Designing a minibinder against an Enterobacterales DUF2726 domain-containing protein

Target, the DUF2726 domain-containing protein: MNIKERSLLSEDESEIYCNLNRLMPEGVVVFVKVKLSEFLTPTAEYGTELFYHDFLALNNLTAPFLLFDVKNKKVCKVIIFTNESKKKGKT

Starting binder: HNYRIYEVPILEPIRTDPEVLAAKVAFVRLVARAHRDPTDRTERAVERAMRELHRLGIPVVASN

Computed backbone of the complex, before any changes:
């Protein structure tokens, strides 16, 4: 297996992270790159085809940033973003 | 400052209706797609999904 390091956060993501950290009230932390399947589950019956289909959809989505309430041990918000100034097809 | 940020209250209120939660997940998916492939079509899909969340009473905050 041939593997090498890559940056966890892009330059844009690092800027957003630093801004989020600066603004968080006490007791709220920022996690990065958390799959939605880590904190969401399908409502379909476990072991069914619908369950696996919905689980794979959740497991294919990653929250770039996640606000977590430490005291209540609770996920509050997902923070997602788009790049406005580098949009493809802009003319 | 070259980006638009969306704050999605994914698990608020504490007990989210499954239909509303599915709409929130769909919005996350569409924003991720627009980030990867930024076109007028993908941007409009995000805008439609955000309006659907607002229709459902979900306060998605968008900021620069």

All structures and binding effects described here are computed by a model, and none is measured.

1. Q: Is H1N predicted to be harmful or helpful to the complex with the target? A: Neither; it is roughly neutral. The binder's N-terminal H1 has no lasting contact with the target, and N1 only grazes target E15. Exchanging polar side chains at a loose chain end probably changes little. The starting binder remains the parent sequence, the best design so far, on which the next substitution is made.

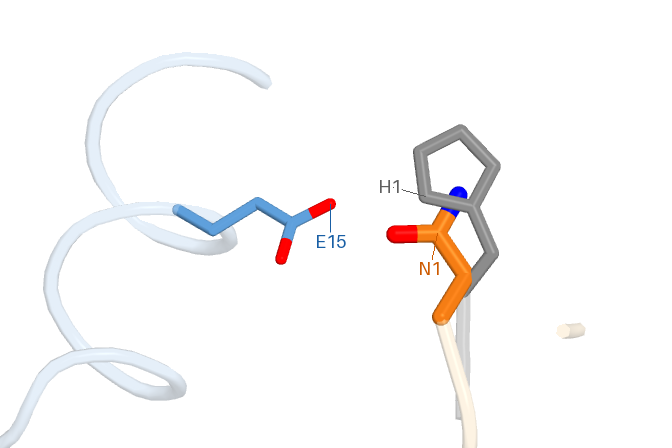
H1N near target E15, with the old side chain in gray, the new one in orange and target residues in blue. These views use one predicted model apiece and draw its polar contacts as dashes; the text goes by what most predictions agree on, which may be fewer bonds.

2. Q: With L11P, would the binder be expected to hold the target more firmly? A: No, far less firmly. L11 lies in the loop after the binder's first strand and rests against target V75. With proline there, the model cannot place the binder reliably. Proline restricts backbone geometry, so it may distort the stretch where neighboring binder I10 hydrogen-bonds to the backbone of target C76. L11 stays.

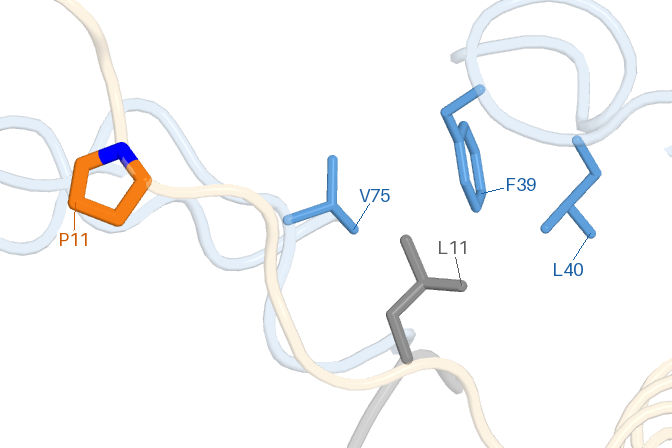
L11P, with the variant laid onto the earlier design's pose, beside target F39, L40 and V75.

3. Q: Following A32Q, how does predicted binding compare with that of the parent sequence? A: It is better. A32, in the binder's second helix, makes no regular contact with the target, whereas Q32 hydrogen-bonds to the backbone of target T62. Glutamine's length and terminal amide probably let it reach a polar partner unavailable to alanine. This variant becomes the parent sequence.

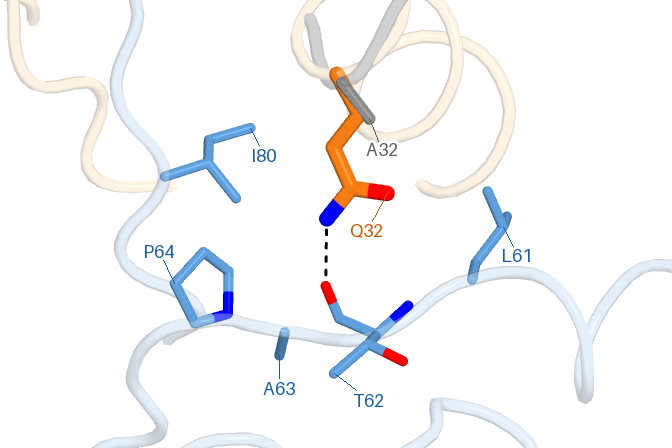
A32Q with target L61, T62, A63, P64 and I80.

4. Q: Does N2S help or hurt predicted binding? A: It hurts. In the binder's N-terminal loop, both asparagine and serine form a backbone hydrogen bond with target E84, and serine also nestles against that residue. Next door, binder Y3 gains a hydrogen bond to target D12 but leaves target I16. Trading nonpolar contact for a polar one may be the cost. N2 is retained.

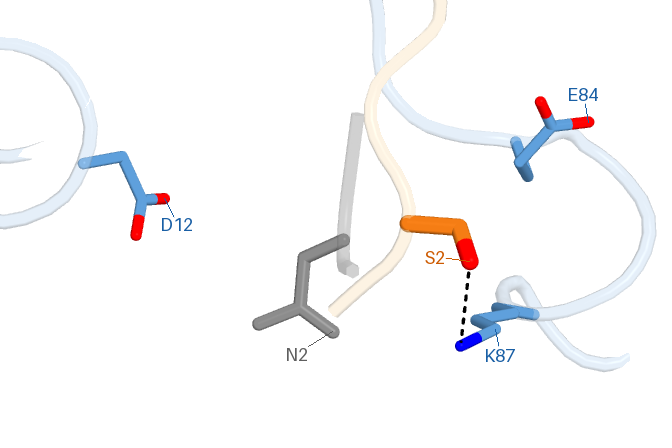
N2S with target D12, E84 and K87.

5. Q: Is A34M harmful or helpful to the modelled complex? A: Harmful. A34, in the binder's second helix, just brushes target T82, while M34 makes fuller contact with it. That added contact does not explain the decline, though a long, flexible, nonpolar side chain may be a poor match for a small polar neighbor. The parent sequence keeps A34.

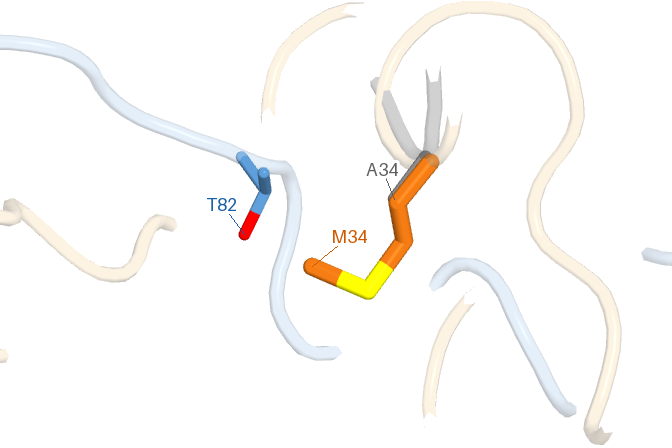
A34M beside target T82.

6. Q: Would V28M be expected to give the binder a firmer hold? A: No, a weaker one. From the second helix, V28 meets target I80, and M28 extends to target L36 and V78 as well. Binder I10 picks up target V75, but binder L11 loses its backbone hydrogen bond with target C76, binder E12 leaves C76, and binder L21 leaves target L40. The longer side chain seems to gain local contact by unsettling the fit elsewhere, so V28 stays.

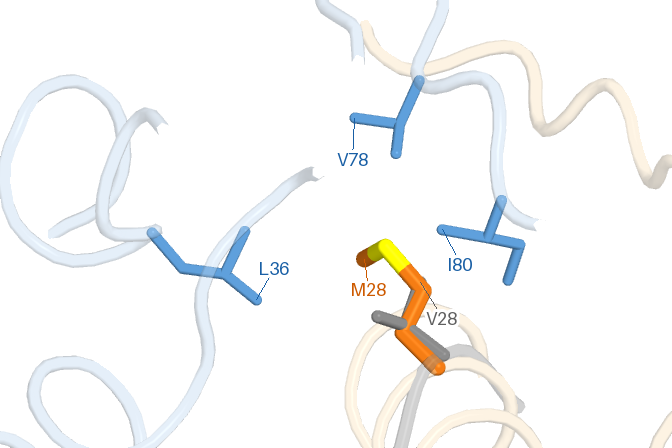
V28M with target L36, V78 and I80.

7. Q: After R4H, how does the binder compare with the parent sequence in predicted binding? A: It is far worse. Position 4 sits in the binder's first strand and keeps its backbone hydrogen bond with target T82 either way, so the contacts leave the drop unexplained. One possibility is charge: arginine forms a salt bridge with target E84 in the starting model, though not in the current parent's, and histidine is shorter and mostly neutral. R4 is kept.

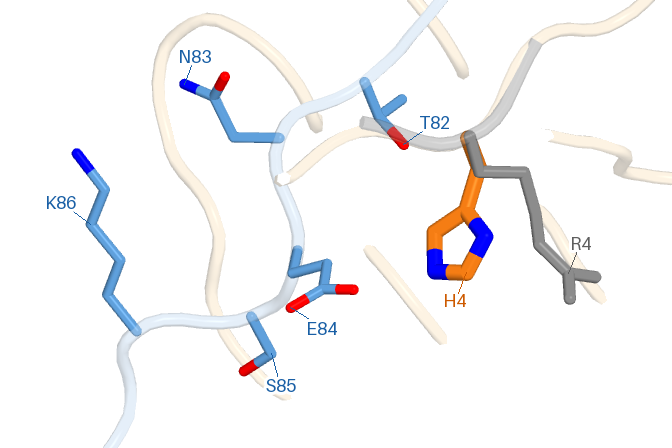
R4H alongside target T82, N83, E84, S85 and K86.

8. Q: Is E47M predicted to help or hurt? A: It hurts. Neither side chain at this position in the binder's third helix engages the target consistently, and the only contact lost is a distant one, between binder E12 and target C76. Removing a negative charge may weaken long-range attraction to target K86 and K88, but no direct contact supports that idea. E47 stays.

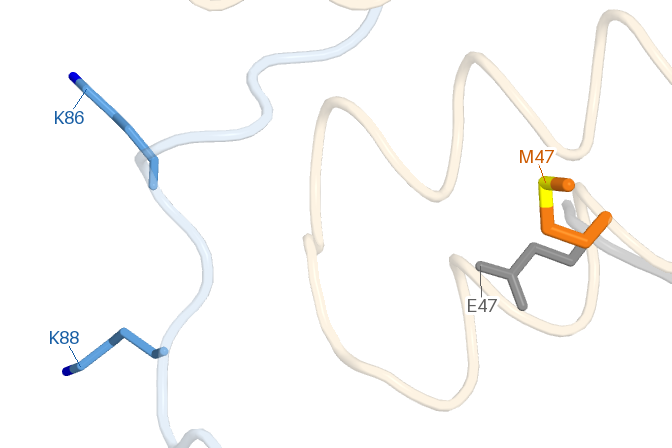
E47M with target K86 and K88.

9. Q: Now that the parent sequence carries A32Q, is L11P predicted to be harmful or helpful? A: Harmful. Here L11 touches target L40 and V75 and forms a backbone hydrogen bond with target C76. P11 lies against V75 and C76 but loses L40 and the hydrogen bond, which fits proline's lack of a backbone NH. Binder H1 gains a hydrogen bond to target E15 and binder I10 reaches V75, while binder V8 and E12 part from target I80 and C76, respectively. Both proline variants suggest that this loop needs a backbone shape that leucine allows, and L11 remains.

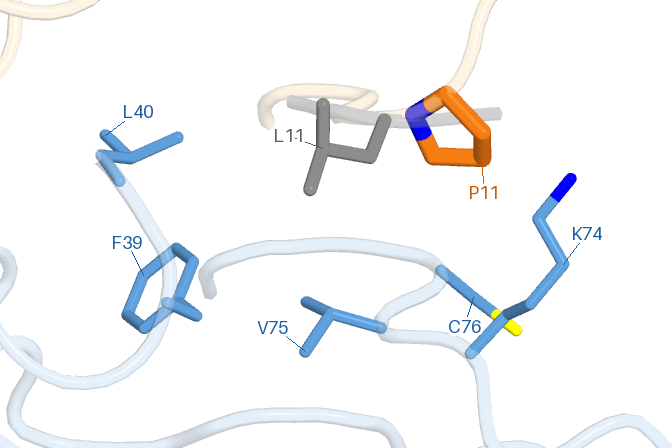
L11P with target F39, L40, K74, V75 and C76.

10. Q: If the binder carried Y6L, would its predicted grip on the target be firmer? A: No, it would be far weaker. Y6, in the middle of the binder's first strand, both hydrogen-bonds to the backbone of target I80 and lies against that residue. The leucine variant yields no dependable docked arrangement. Leucine could make the same backbone bond, so the likely loss is the broad aromatic ring, along with tyrosine's greater preference for strands. Y6 is retained.

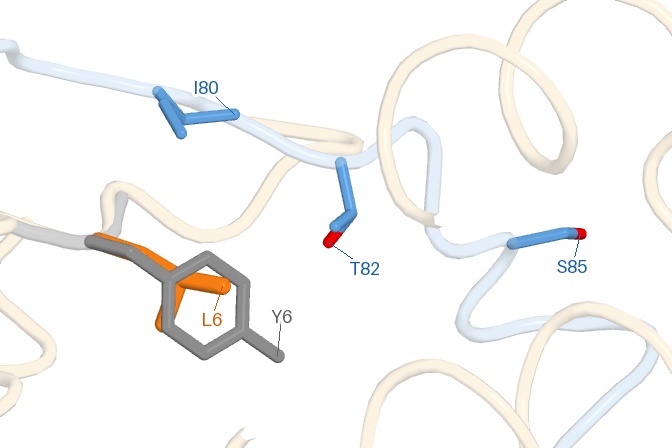
Y6L with target I80, T82 and S85.

11. Q: Following I5T, how does predicted binding compare with the parent's? A: It is far worse. I5, also in the first strand, leans on target I16. T5 touches target F81 instead, and binder L11 loses its backbone hydrogen bond with target C76. Threonine keeps isoleucine's branched shape but is smaller and carries a hydroxyl, which probably suits these nonpolar surroundings poorly. I5 stays.

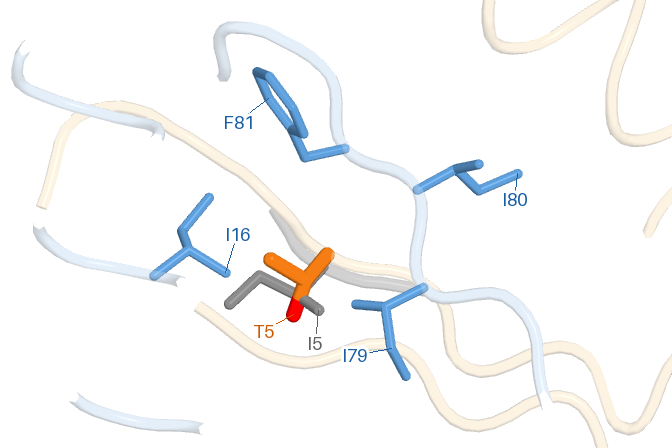
I5T with target I16, I79, I80 and F81.

12. Q: Does K24F help or hurt in the prediction? A: It helps greatly. K24, in the binder's second helix, has no persistent partner on the target, whereas F24 settles against target L36, L40 and V78. Binder I10 gains contact with target V75 and C76, and binder I14 with L40. These gains come as binder I5, V8 and I10 lose side-chain contact with target I16, I80 and F39, respectively. The likely reason for the improvement is that a rigid aromatic ring covers a hydrophobic patch where a charged lysine would be costly to bury. This variant, carrying K24F/A32Q, becomes the parent sequence.

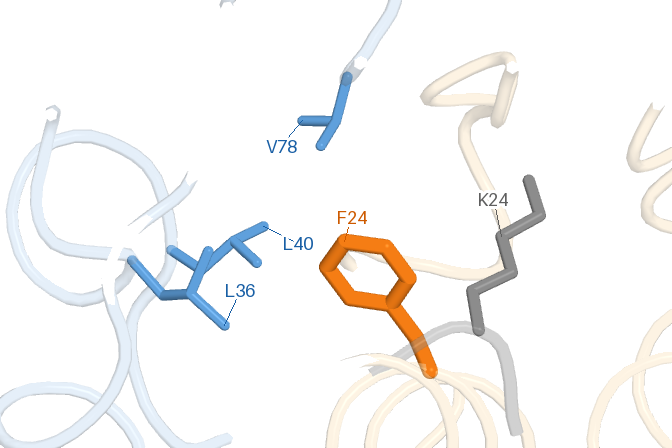
K24F with target L36, L40 and V78.

13. Q: Is T39I expected to be harmful or helpful to the complex? A: Neither; it is about neutral. T39, in the loop between the binder's second and third helices, skims target S85, and I39 makes no lasting contact. Binder Y3 gains contact with target D12 and binder R4 a salt bridge with target E84, while binder A34 and H35 lose hydrogen bonds to target T82. These shifts may offset one another. The parent sequence is unchanged.

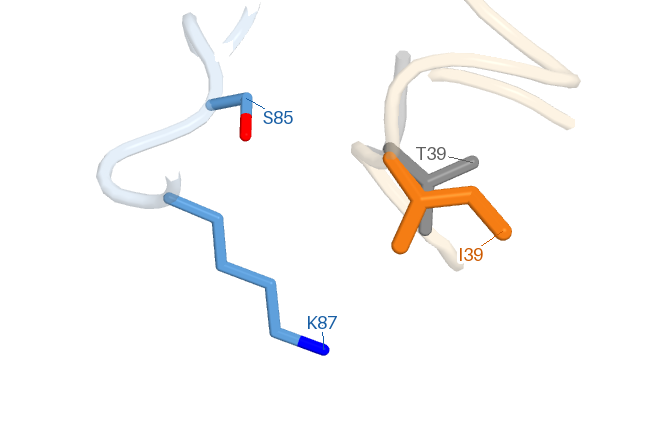
T39I near target S85 and K87.

14. Q: With L21Y, would the modelled binder hold on more firmly? A: No, less firmly. L21, early in the second helix, lightly touches target L40, T41, P42 and L58, while Y21 rests on L58 alone. Binder Y3 and V31 gain contact with target D12 and T82, respectively. However, binder F24 comes away from target L36 and V78, and binder R15 loses its hydrogen bond to the backbone of target V75. The bulkier ring probably shifts the helix and spoils the seating of F24. L21 is kept.

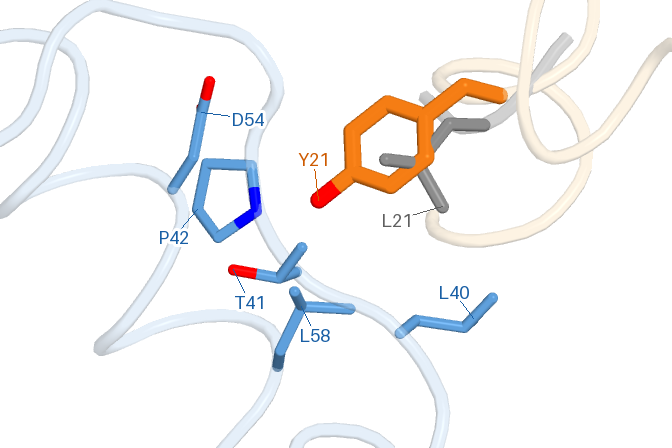
L21Y with target L40, T41, P42, D54 and L58.

15. Q: Following I10F, how does the binder's predicted binding compare with the parent's? A: It is comparable. In the loop after the first strand, both residues touch target V75, C76 and V78 and keep the backbone hydrogen bond with C76, but F10 exchanges target K77 for F39. Binder Y3, I5 and L21 gain contact with target D12, I16 and L40, respectively, while binder Y6, I14 and F24 lose side-chain contact with target I80, L40 and L36. The site appears to accept either hydrophobic residue, with the ring merely redistributing contacts. I10 stays.

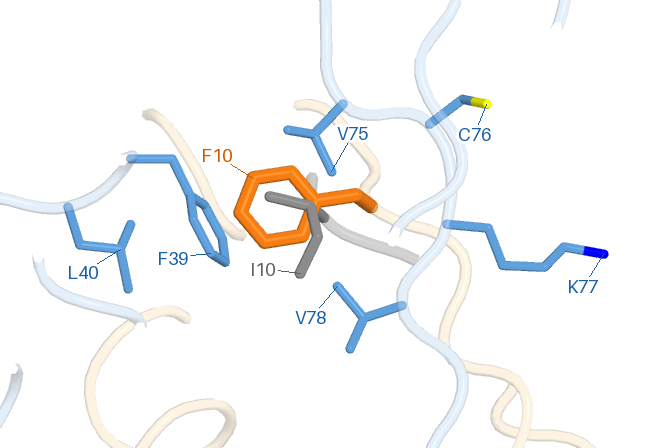
I10F with target F39, L40, V75, C76, K77 and V78.

16. Q: Is A26R predicted to help or hurt? A: Neither. Position 26 of the binder's second helix stays clear of the target with either side chain, and binder E43 loses a contact with target S85 at no apparent cost. The arginine probably points into solvent. It is not carried forward.

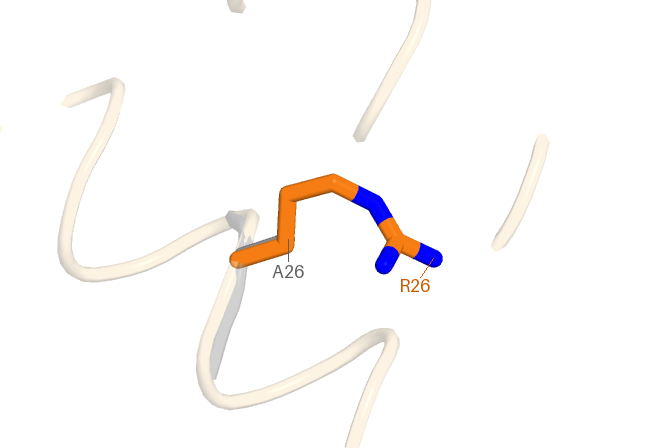
A26R, with no target residue close enough to be drawn.

The best design overall is K24F/A32Q, which is predicted to bind far better than the starting binder and has a confidently modelled interface.

Final binder: HNYRIYEVPILEPIRTDPEVLAAFVAFVRLVQRAHRDPTDRTERAVERAMRELHRLGIPVVASN

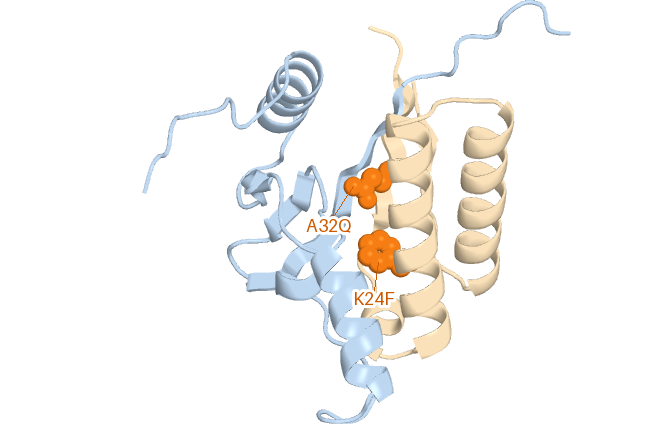
The whole final complex, with the target in pale blue, the binder in pale orange and the side chains that differ from the start as orange spheres.

The predictions favor a binder that pairs backbone to backbone with the target, through binder N2, R4, Y6, V8 and I10 running along target E84, T82, I80, V78 and C76. Side chains matter along this stretch too: arginine is strongly preferred to histidine at binder position 4, isoleucine to threonine at 5, and tyrosine to leucine at 6. Position 10 accepts either isoleucine or phenylalanine.

They also favor nonpolar cover from the binder's second helix. The largest gain comes from an aromatic ring at position 24 against target L36, L40 and V78. Binder F27 and V31 cover target I80, and a compact V28 meets target L36 and L61. Glutamine is preferred to alanine at position 32, although its hydrogen bond to target T62 does not persist in the final model.

The predictions argue against proline at binder position 11, the larger side chains tried at 21, 28 and 34, serine at 2 and methionine at 47. The substitutions tried at 1, 26 and 39 make little difference. Overall, the modelled target rewards covering its hydrophobic patch while leaving the backbone pairing undisturbed.